The target is a bacterial PemK-like protein.

Target sequence: MRKYEAGTVVEVVFPFEEENASKRRPALVLSDDGGATLIVTKITSRNKGRRWDVCIKRDQFNGLSVDSFVQVDRVIKLSRDKVCDLIPRGSVGPLQLAVIMEKIREFKELSADKTGKSG

Starting binder sequence: MTELEEAEELFERLGEAHKEARRKGETKSPGYRREVRDIVRSLREVLRPLYRSEEERELVLRALDELEEGAIEYPPDFDDYLRAFRHIVEELAR

Predicted structure:
């Protein structure tokens, strides 16, 4: 029932569409009101040079095991019971969080312009 | 206001140093790294009078580390890092 602060790095389980596998991987909490779900985005260690990936180097605060990428085009609503451990892996810093939030905003604006507004 | 003016001069210096290093392909050079560290250290001193709590101090110190790292390790994103840091400074000064 504890709320995670925005910027918290948690370990989650969610299915991968292309692999149909439930794997534990890091996710970045964007918001959590304490309810049944929270808003997160995916973190991956694979560098694919994608436009909407934001680089995060591992550090002593964020709990990442390797340098990683936040996929700002992969914002999802996640059931709280998919968070694997009560103790989070860590948190990203205030500048990285602000950069990530701004890129999410930019992505949503461009997506709304191209595909309409039905949500 | 005076702290904001000094910080703005340092932001301009950092932005110009980064732009020049990007143009030369030298964002990893020792000279550039030293200049970034010097500017960030000056920012730390200029901003010290603005913190009103330990929480604000910890926020700014972590953000300063990120700003330095952004200038060196995240060159394509650095303008966004600098903009985010400027916002933090503006909030502190309100």
């Amino acid at each position: 029932m504890r709320k995670y602060e925005a910027g918290t790095v948690v370990e989650v389980v969610f299915p991968f569409e292309e692999e149909n596998a439930s794997k534990r991987r890091p996710a970045l909490v964007l918001s959590d009101d304490g309810g049944a779900t929270l808003i997160v985005t995916k973190i991956t260690s694979r560098n694919k040079g994608r436009r909407w990936d934001v680089c995060i180097k591992r550090d002593q605060f964020n709990g990442l095991s390797v340098d990683s990428f936040v996929q700002v085009d992969r914002v999802i609503k996640l059931s709280r019971d998919k968070v694997c451990d009560l103790i989070p892996r860590g948190s990203v810093g205030p500048l990285q969080l602000a950069v990530i939030m701004e890129k999410i905003r930019e992505f949503k604006e461009l997506s709304a312009d191209k595909t309409g507004k039905s949500g | 206001m005076t702290e904001l003016e000094e910080a703005e001069e340092l932001f301009e210096r950092l932005g110009e140093a980064h732009k020049e290093a990007r143009r030369k392909g030298e964002t990893k050079s020792p000279g550039y790294r030293r200049e970034v560290r010097d500017i960030v250290r000056s920012l730390r001193e200029v901003l010290r009078p603005l913190y009103r709590s330990e929480e604000e101090r910890e926020l700014v110190l972590r953000a300063l580390d990120e700003l330095e790292e952004g200038a060196i390790e995240y060159p394509p994103d650095f303008d966004d890092y600098l903009r985010a840091f400027r916002h933090i400074v503006e909030e502190l000064a309100r």

All structures and binding effects here are computed predictions, with nothing measured in the laboratory.

What happens when the binder takes two swaps, Glu73 to Asp and Phe85 to Ala? Predicted binding is about unchanged, and the starting design remains the running best. Asp73 in helix 3 still meets target Lys57, and Ala85 in helix 4 still meets target Leu95, suggesting that neither contact requires the larger side chain.

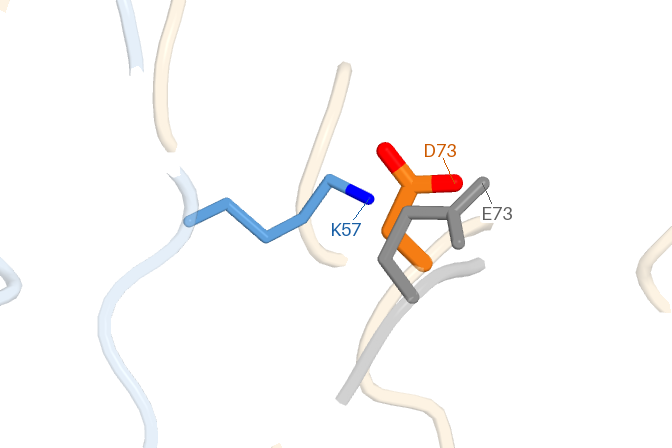
Binder Glu73 to Asp, with the old side chain in gray, the new one in orange and target Lys57 in blue. Dashes in these pictures mark polar contacts in a single prediction; the text counts only contacts that most of the models share.

How does the binder fare with Glu69 to Tyr and Phe85 to Tyr? It is a far poorer predicted binder. Glu69 only grazed target Lys57, while Phe85 lay against target Leu95. A hydroxyl may be unwelcome beside that leucine, but the variant cannot be placed reliably on the target, leaving the cause uncertain.

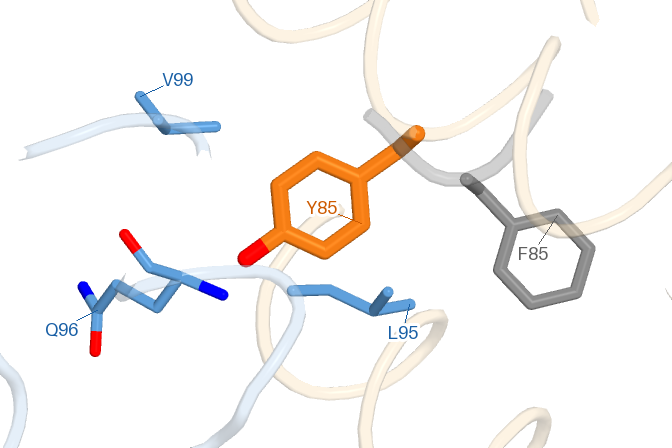
Binder Phe85 to Tyr, with target Leu95, Gln96 and Val99.

What follows from Glu66 to Pro with Tyr74 to Ile? Binding is predicted to weaken greatly, and no dependable bound arrangement emerges. Binder Glu66 hydrogen-bonded to the backbone of target Leu95 and Gln96, while the loop residue Tyr74 bonded to target Gln96 and the Lys57 backbone. Neither new side chain can hydrogen-bond, and proline may also distort helix 3.

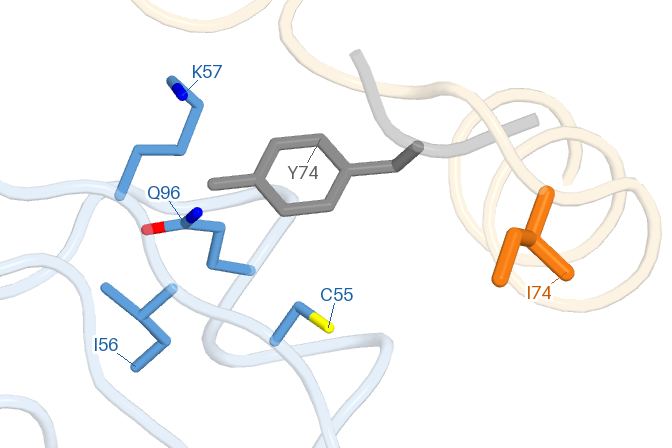
Binder Tyr74 to Ile, overlaid on the earlier pose beside target Cys55, Ile56, Lys57 and Gln96.

What about Glu66 to Asp with Phe85 to His? The pair is predicted to impair binding severely, leaving the binder's placement uncertain. Aspartate keeps the charge but may be too short to reach the target backbone, while histidine brings polarity toward target Leu95. Either could be responsible.

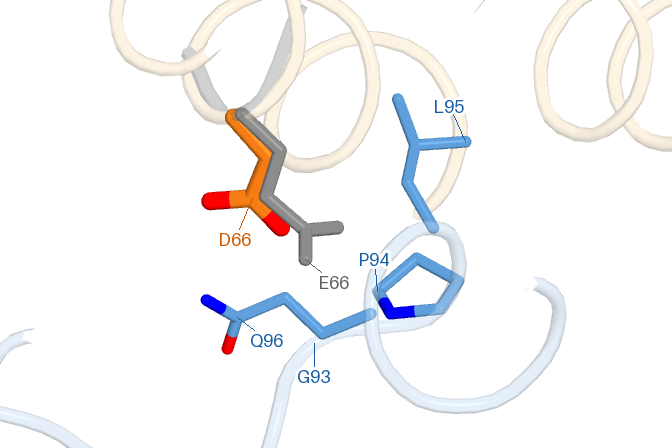
Binder Glu66 to Asp, overlaid on the earlier pose near target Gly93, Pro94, Leu95 and Gln96.

What do Asp77 to Gln and His87 to Arg do in helix 4? They are predicted to improve binding, and this variant becomes the running best. Binder position 77 trades a salt bridge with target Lys103 for a hydrogen bond to the target's Cys55 backbone. Where His87 had no lasting partner, Arg87 forms a salt bridge with target Glu102, despite the nearby positive charge of target Arg105. Either swap, or both, could supply the gain.

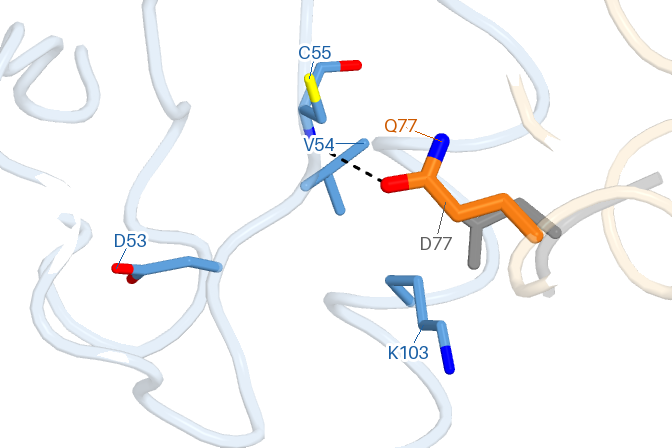
Binder Asp77 to Gln, with target Asp53, Val54, Cys55 and Lys103.

With those carried forward, what comes of Leu67 to Asn and Glu73 to Leu? The variant is a poorer predicted binder. Asn67 still touches target Leu95, but an amide is a less natural partner for that greasy side chain. Leu73 gives up the salt bridge Glu73 makes with target Lys57 in the running best.

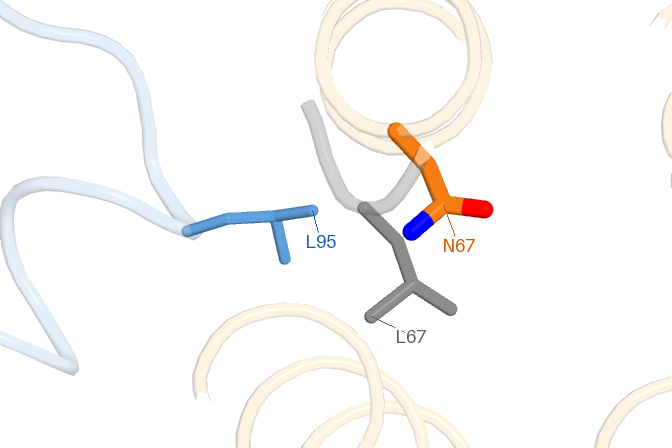
Binder Leu67 to Asn beside target Leu95.

How do Glu66 to Arg and Gln77 to Ala play out? They are predicted to diminish binding sharply, with no trustworthy complex to inspect. Both remove side chains that hydrogen-bonded to the target backbone, Glu66 at Gly93 and Leu95, and Gln77 at Cys55, which may explain the loss.

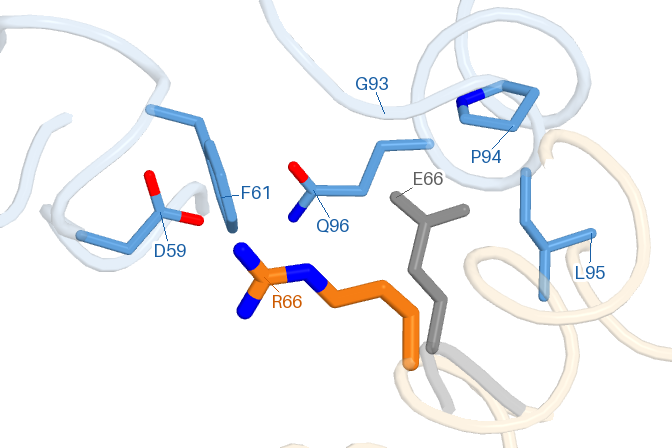
Binder Glu66 to Arg, overlaid on the earlier pose near target Gly93, Pro94 and Leu95.

What is the effect of Arg62 to Asn with Gln77 to Met? This is a much poorer predicted binder. Asn62 in helix 3 keeps contact with target Pro94 but loses Phe61. Met77 merely brushes target Cys55 and Gln96, lacking the amide that bonded to the Cys55 backbone. Binder Tyr74 also loses its backbone bond to target Lys57.

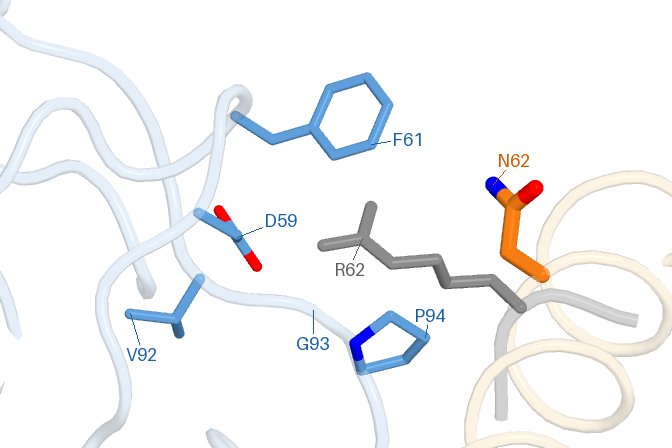
Binder Arg62 to Asn, with target Phe61, Gly93 and Pro94.

Where do Leu59 to Val and Arg87 to Tyr lead? Binding is predicted to weaken. Valine preserves the helix 3 contact with target Pro94, but Tyr87 finds no steady partner. Losing the salt bridge to target Glu102 is a plausible cause, although contacts shift elsewhere too.

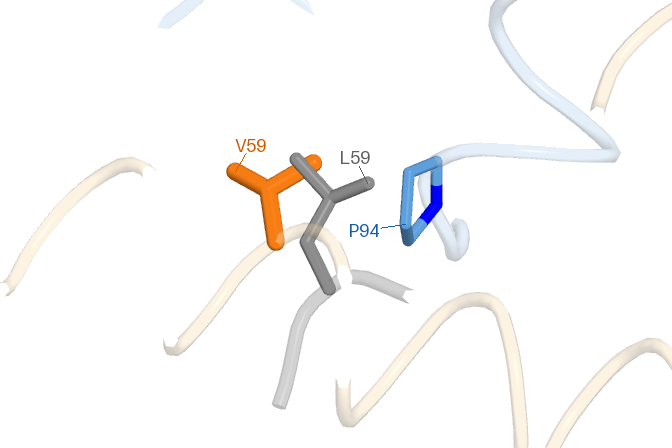
Binder Leu59 to Val beside target Pro94.

What if the swaps are Leu59 to Phe and Glu66 to Lys? They are predicted to impair binding greatly, and the binder has no reliable placement. Both original residues touched target Pro94 at the start of a helix. Exposed backbone NH groups at such a site generally suit a carboxylate better than a positive lysine, though phenylalanine's bulk may also matter.

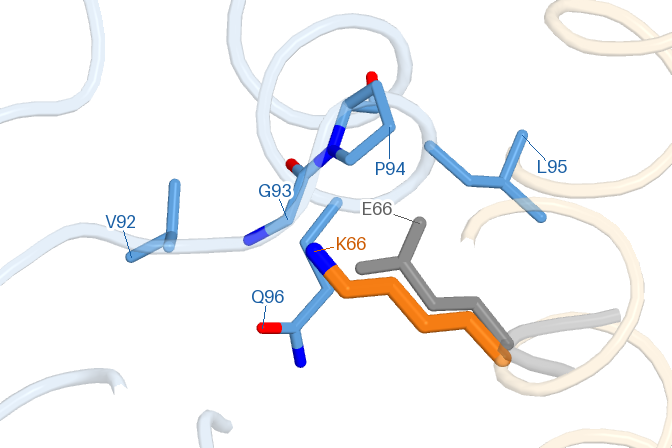
Binder Glu66 to Lys, overlaid on the earlier pose near target Pro94, Leu95 and Gln96.

How does the design respond to Asp80 to Gly and Tyr81 to Gln? It becomes a far poorer predicted binder. Gly80 loses the salt bridge to target Lys103 and may loosen helix 4. Tyr81 covered target Leu95, Gln96 and Val99 and hydrogen-bonded to Gln96, whereas glutamine retains only Leu95.

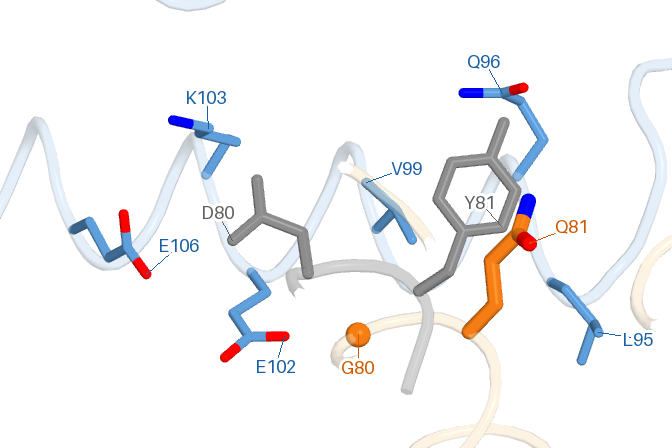
Binder Tyr81 to Gln and Asp80 to Gly, with target Leu95, Gln96, Val99 and Lys103.

What results from Glu66 to Arg alongside Leu67 to Phe? Predicted binding diminishes steeply, with no credible bound structure. Phenylalanine keeps position 67 hydrophobic but might crowd target Leu95, and arginine cannot accept backbone hydrogen bonds as Glu66 did.

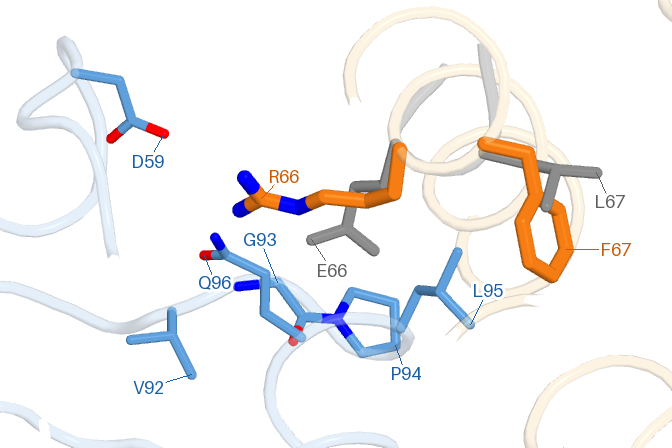
Binder Glu66 to Arg and Leu67 to Phe, overlaid on the earlier pose near target Pro94, Leu95 and Gln96.

And Tyr81 to Leu with Arg87 to Asp? These swaps are predicted to weaken binding. Leu81 still meets target Leu95 and Gln96, but loses Val99 and the hydrogen bond to Gln96. Asp87 has no lasting contact and carries the same charge as target Glu102, the arginine's former partner.

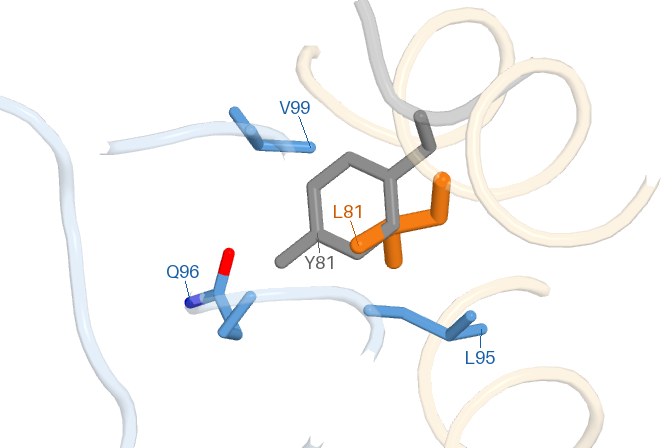
Binder Tyr81 to Leu, with target Leu95, Gln96 and Val99.

What does Glu66 to Arg do when paired with Leu67 to Thr? The result is a much poorer predicted binder whose position on the target is unresolved. Threonine offers target Leu95 less hydrophobic surface. Still, Arg66 fares similarly with different companions, which points toward the loss of glutamate's backbone bonds.

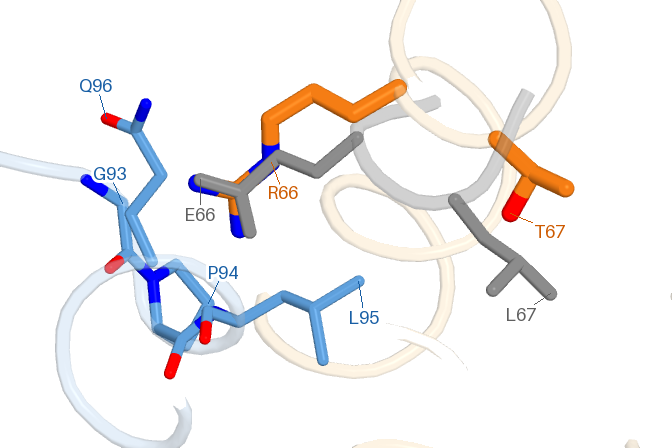
Binder Glu66 to Arg and Leu67 to Thr, overlaid on the earlier pose near target Gly93, Pro94, Leu95 and Gln96.

How do Glu69 to Arg and Arg87 to Phe compare with the running best? They are predicted to impair binding. Previously unengaged, position 69 gains a salt bridge to target Asp59. That apparently does not offset the bridges lost between binder Arg87 and target Glu102 and between binder Glu73 and target Lys57.

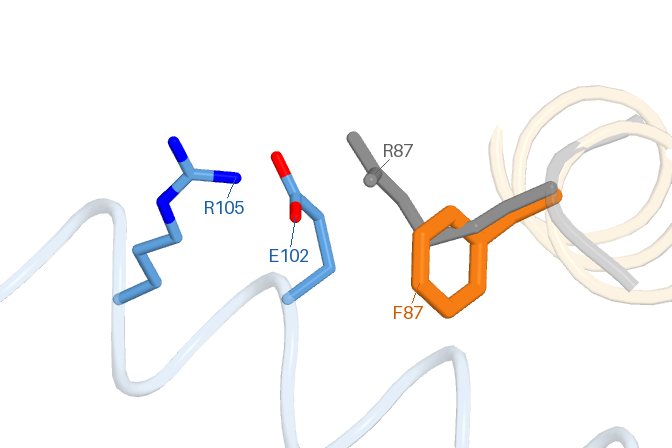
Binder Arg87 to Phe, with target Glu102 and Arg105.

What changes with Glu69 to Asn and Gln77 to Asn? The variant is a poorer predicted binder. Position 69 has no steady target contact before or after. Asn77 keeps an amide but loses the bond to the target's Cys55 backbone, probably because it is one carbon shorter.

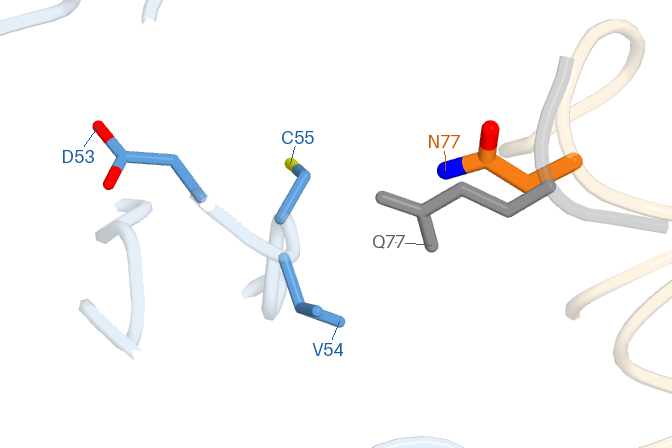
Binder Gln77 to Asn, with target Asp53, Val54 and Cys55.

What do Pro76 to Gly and Ala84 to Val bring to helix 4? They are predicted to boost binding, and both enter the running best. Ala84 touched target Ala98 and Val99, and valine additionally reaches Leu95 and Glu102. Fuller packing is a likely reason. Position 76 has no steady target contact in either form, but glycine could contribute by changing backbone flexibility.

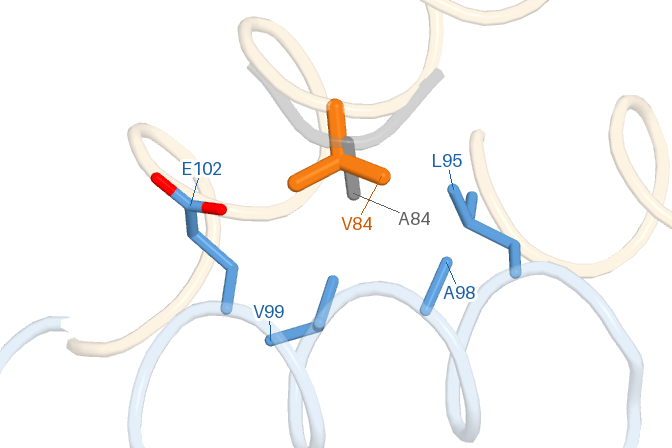
Binder Ala84 to Val, with target Leu95, Ala98, Val99 and Glu102.

From there, what happens with Arg62 to Lys and Tyr81 to Trp? The variant is a better predicted binder and becomes the running best. Lys62 maintains contact with target Pro94. Trp81 gives up tyrosine's hydrogen bond to target Gln96 but rests against that residue as well as Leu95 and Val99. The broader ring may cover this patch better, though its effect is not separated from the lysine's.

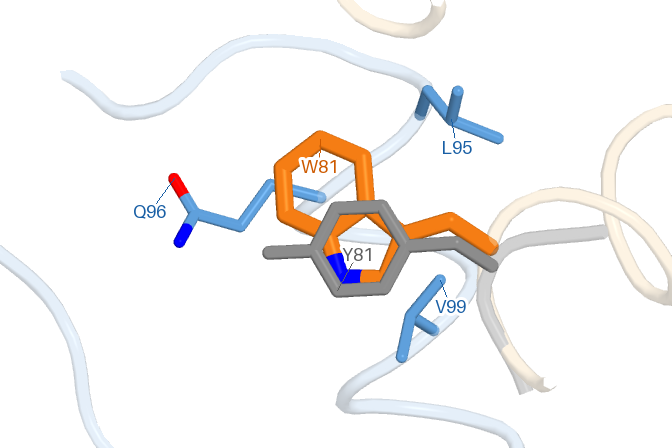
Binder Tyr81 to Trp, with target Leu95, Gln96 and Val99.

This variant is the overall best and a far better predicted binder than the start. It carries Arg62 to Lys, Pro76 to Gly, Asp77 to Gln, Tyr81 to Trp, Ala84 to Val and His87 to Arg.

Final binder sequence: MTELEEAEELFERLGEAHKEARRKGETKSPGYRREVRDIVRSLREVLRPLYRSEEERELVLKALDELEEGAIEYPGQFDDWLRVFRRIVEELAR

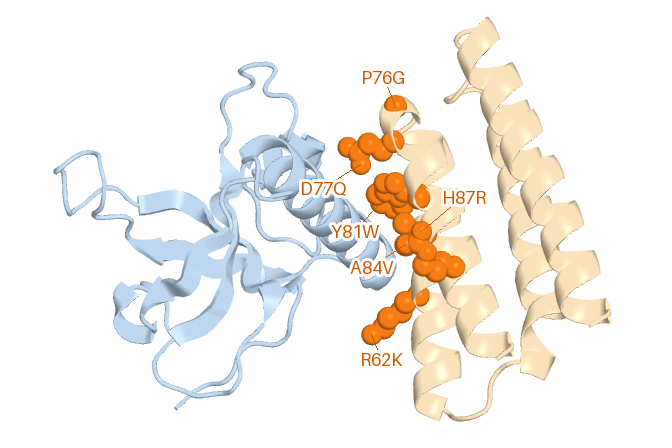
The final complex, with the target in pale blue, the binder in pale orange and side chains that differ from the start as orange spheres.

For this target, the predictions favor hydrophobic cover over its Pro94, Leu95, Ala98 and Val99. The binder supplies it with Leu59, Leu67, a large aromatic at 81, valine at 84 and Phe85, where alanine also appears tolerated. They also favor polar side chains long enough to reach the target backbone: binder Glu66 at Leu95 and Gln96, Tyr74 at Lys57, and Gln77 at Cys55. Around these, charges are complementary, with binder Glu73 beside target Lys57, binder Asp80 paired with target Lys103, and binder Arg83 and Arg87 paired with target Glu102.

Because the swaps come in pairs, lessons about single positions remain inferences. The most consistent warning is against replacing binder Glu66, since every variant that does so is a far poorer predicted binder. The predictions also discourage shortening or removing the amide of binder Gln77, shrinking the ring at 81 to a nonaromatic side chain, making 67 polar, or giving up the positive charge at 87.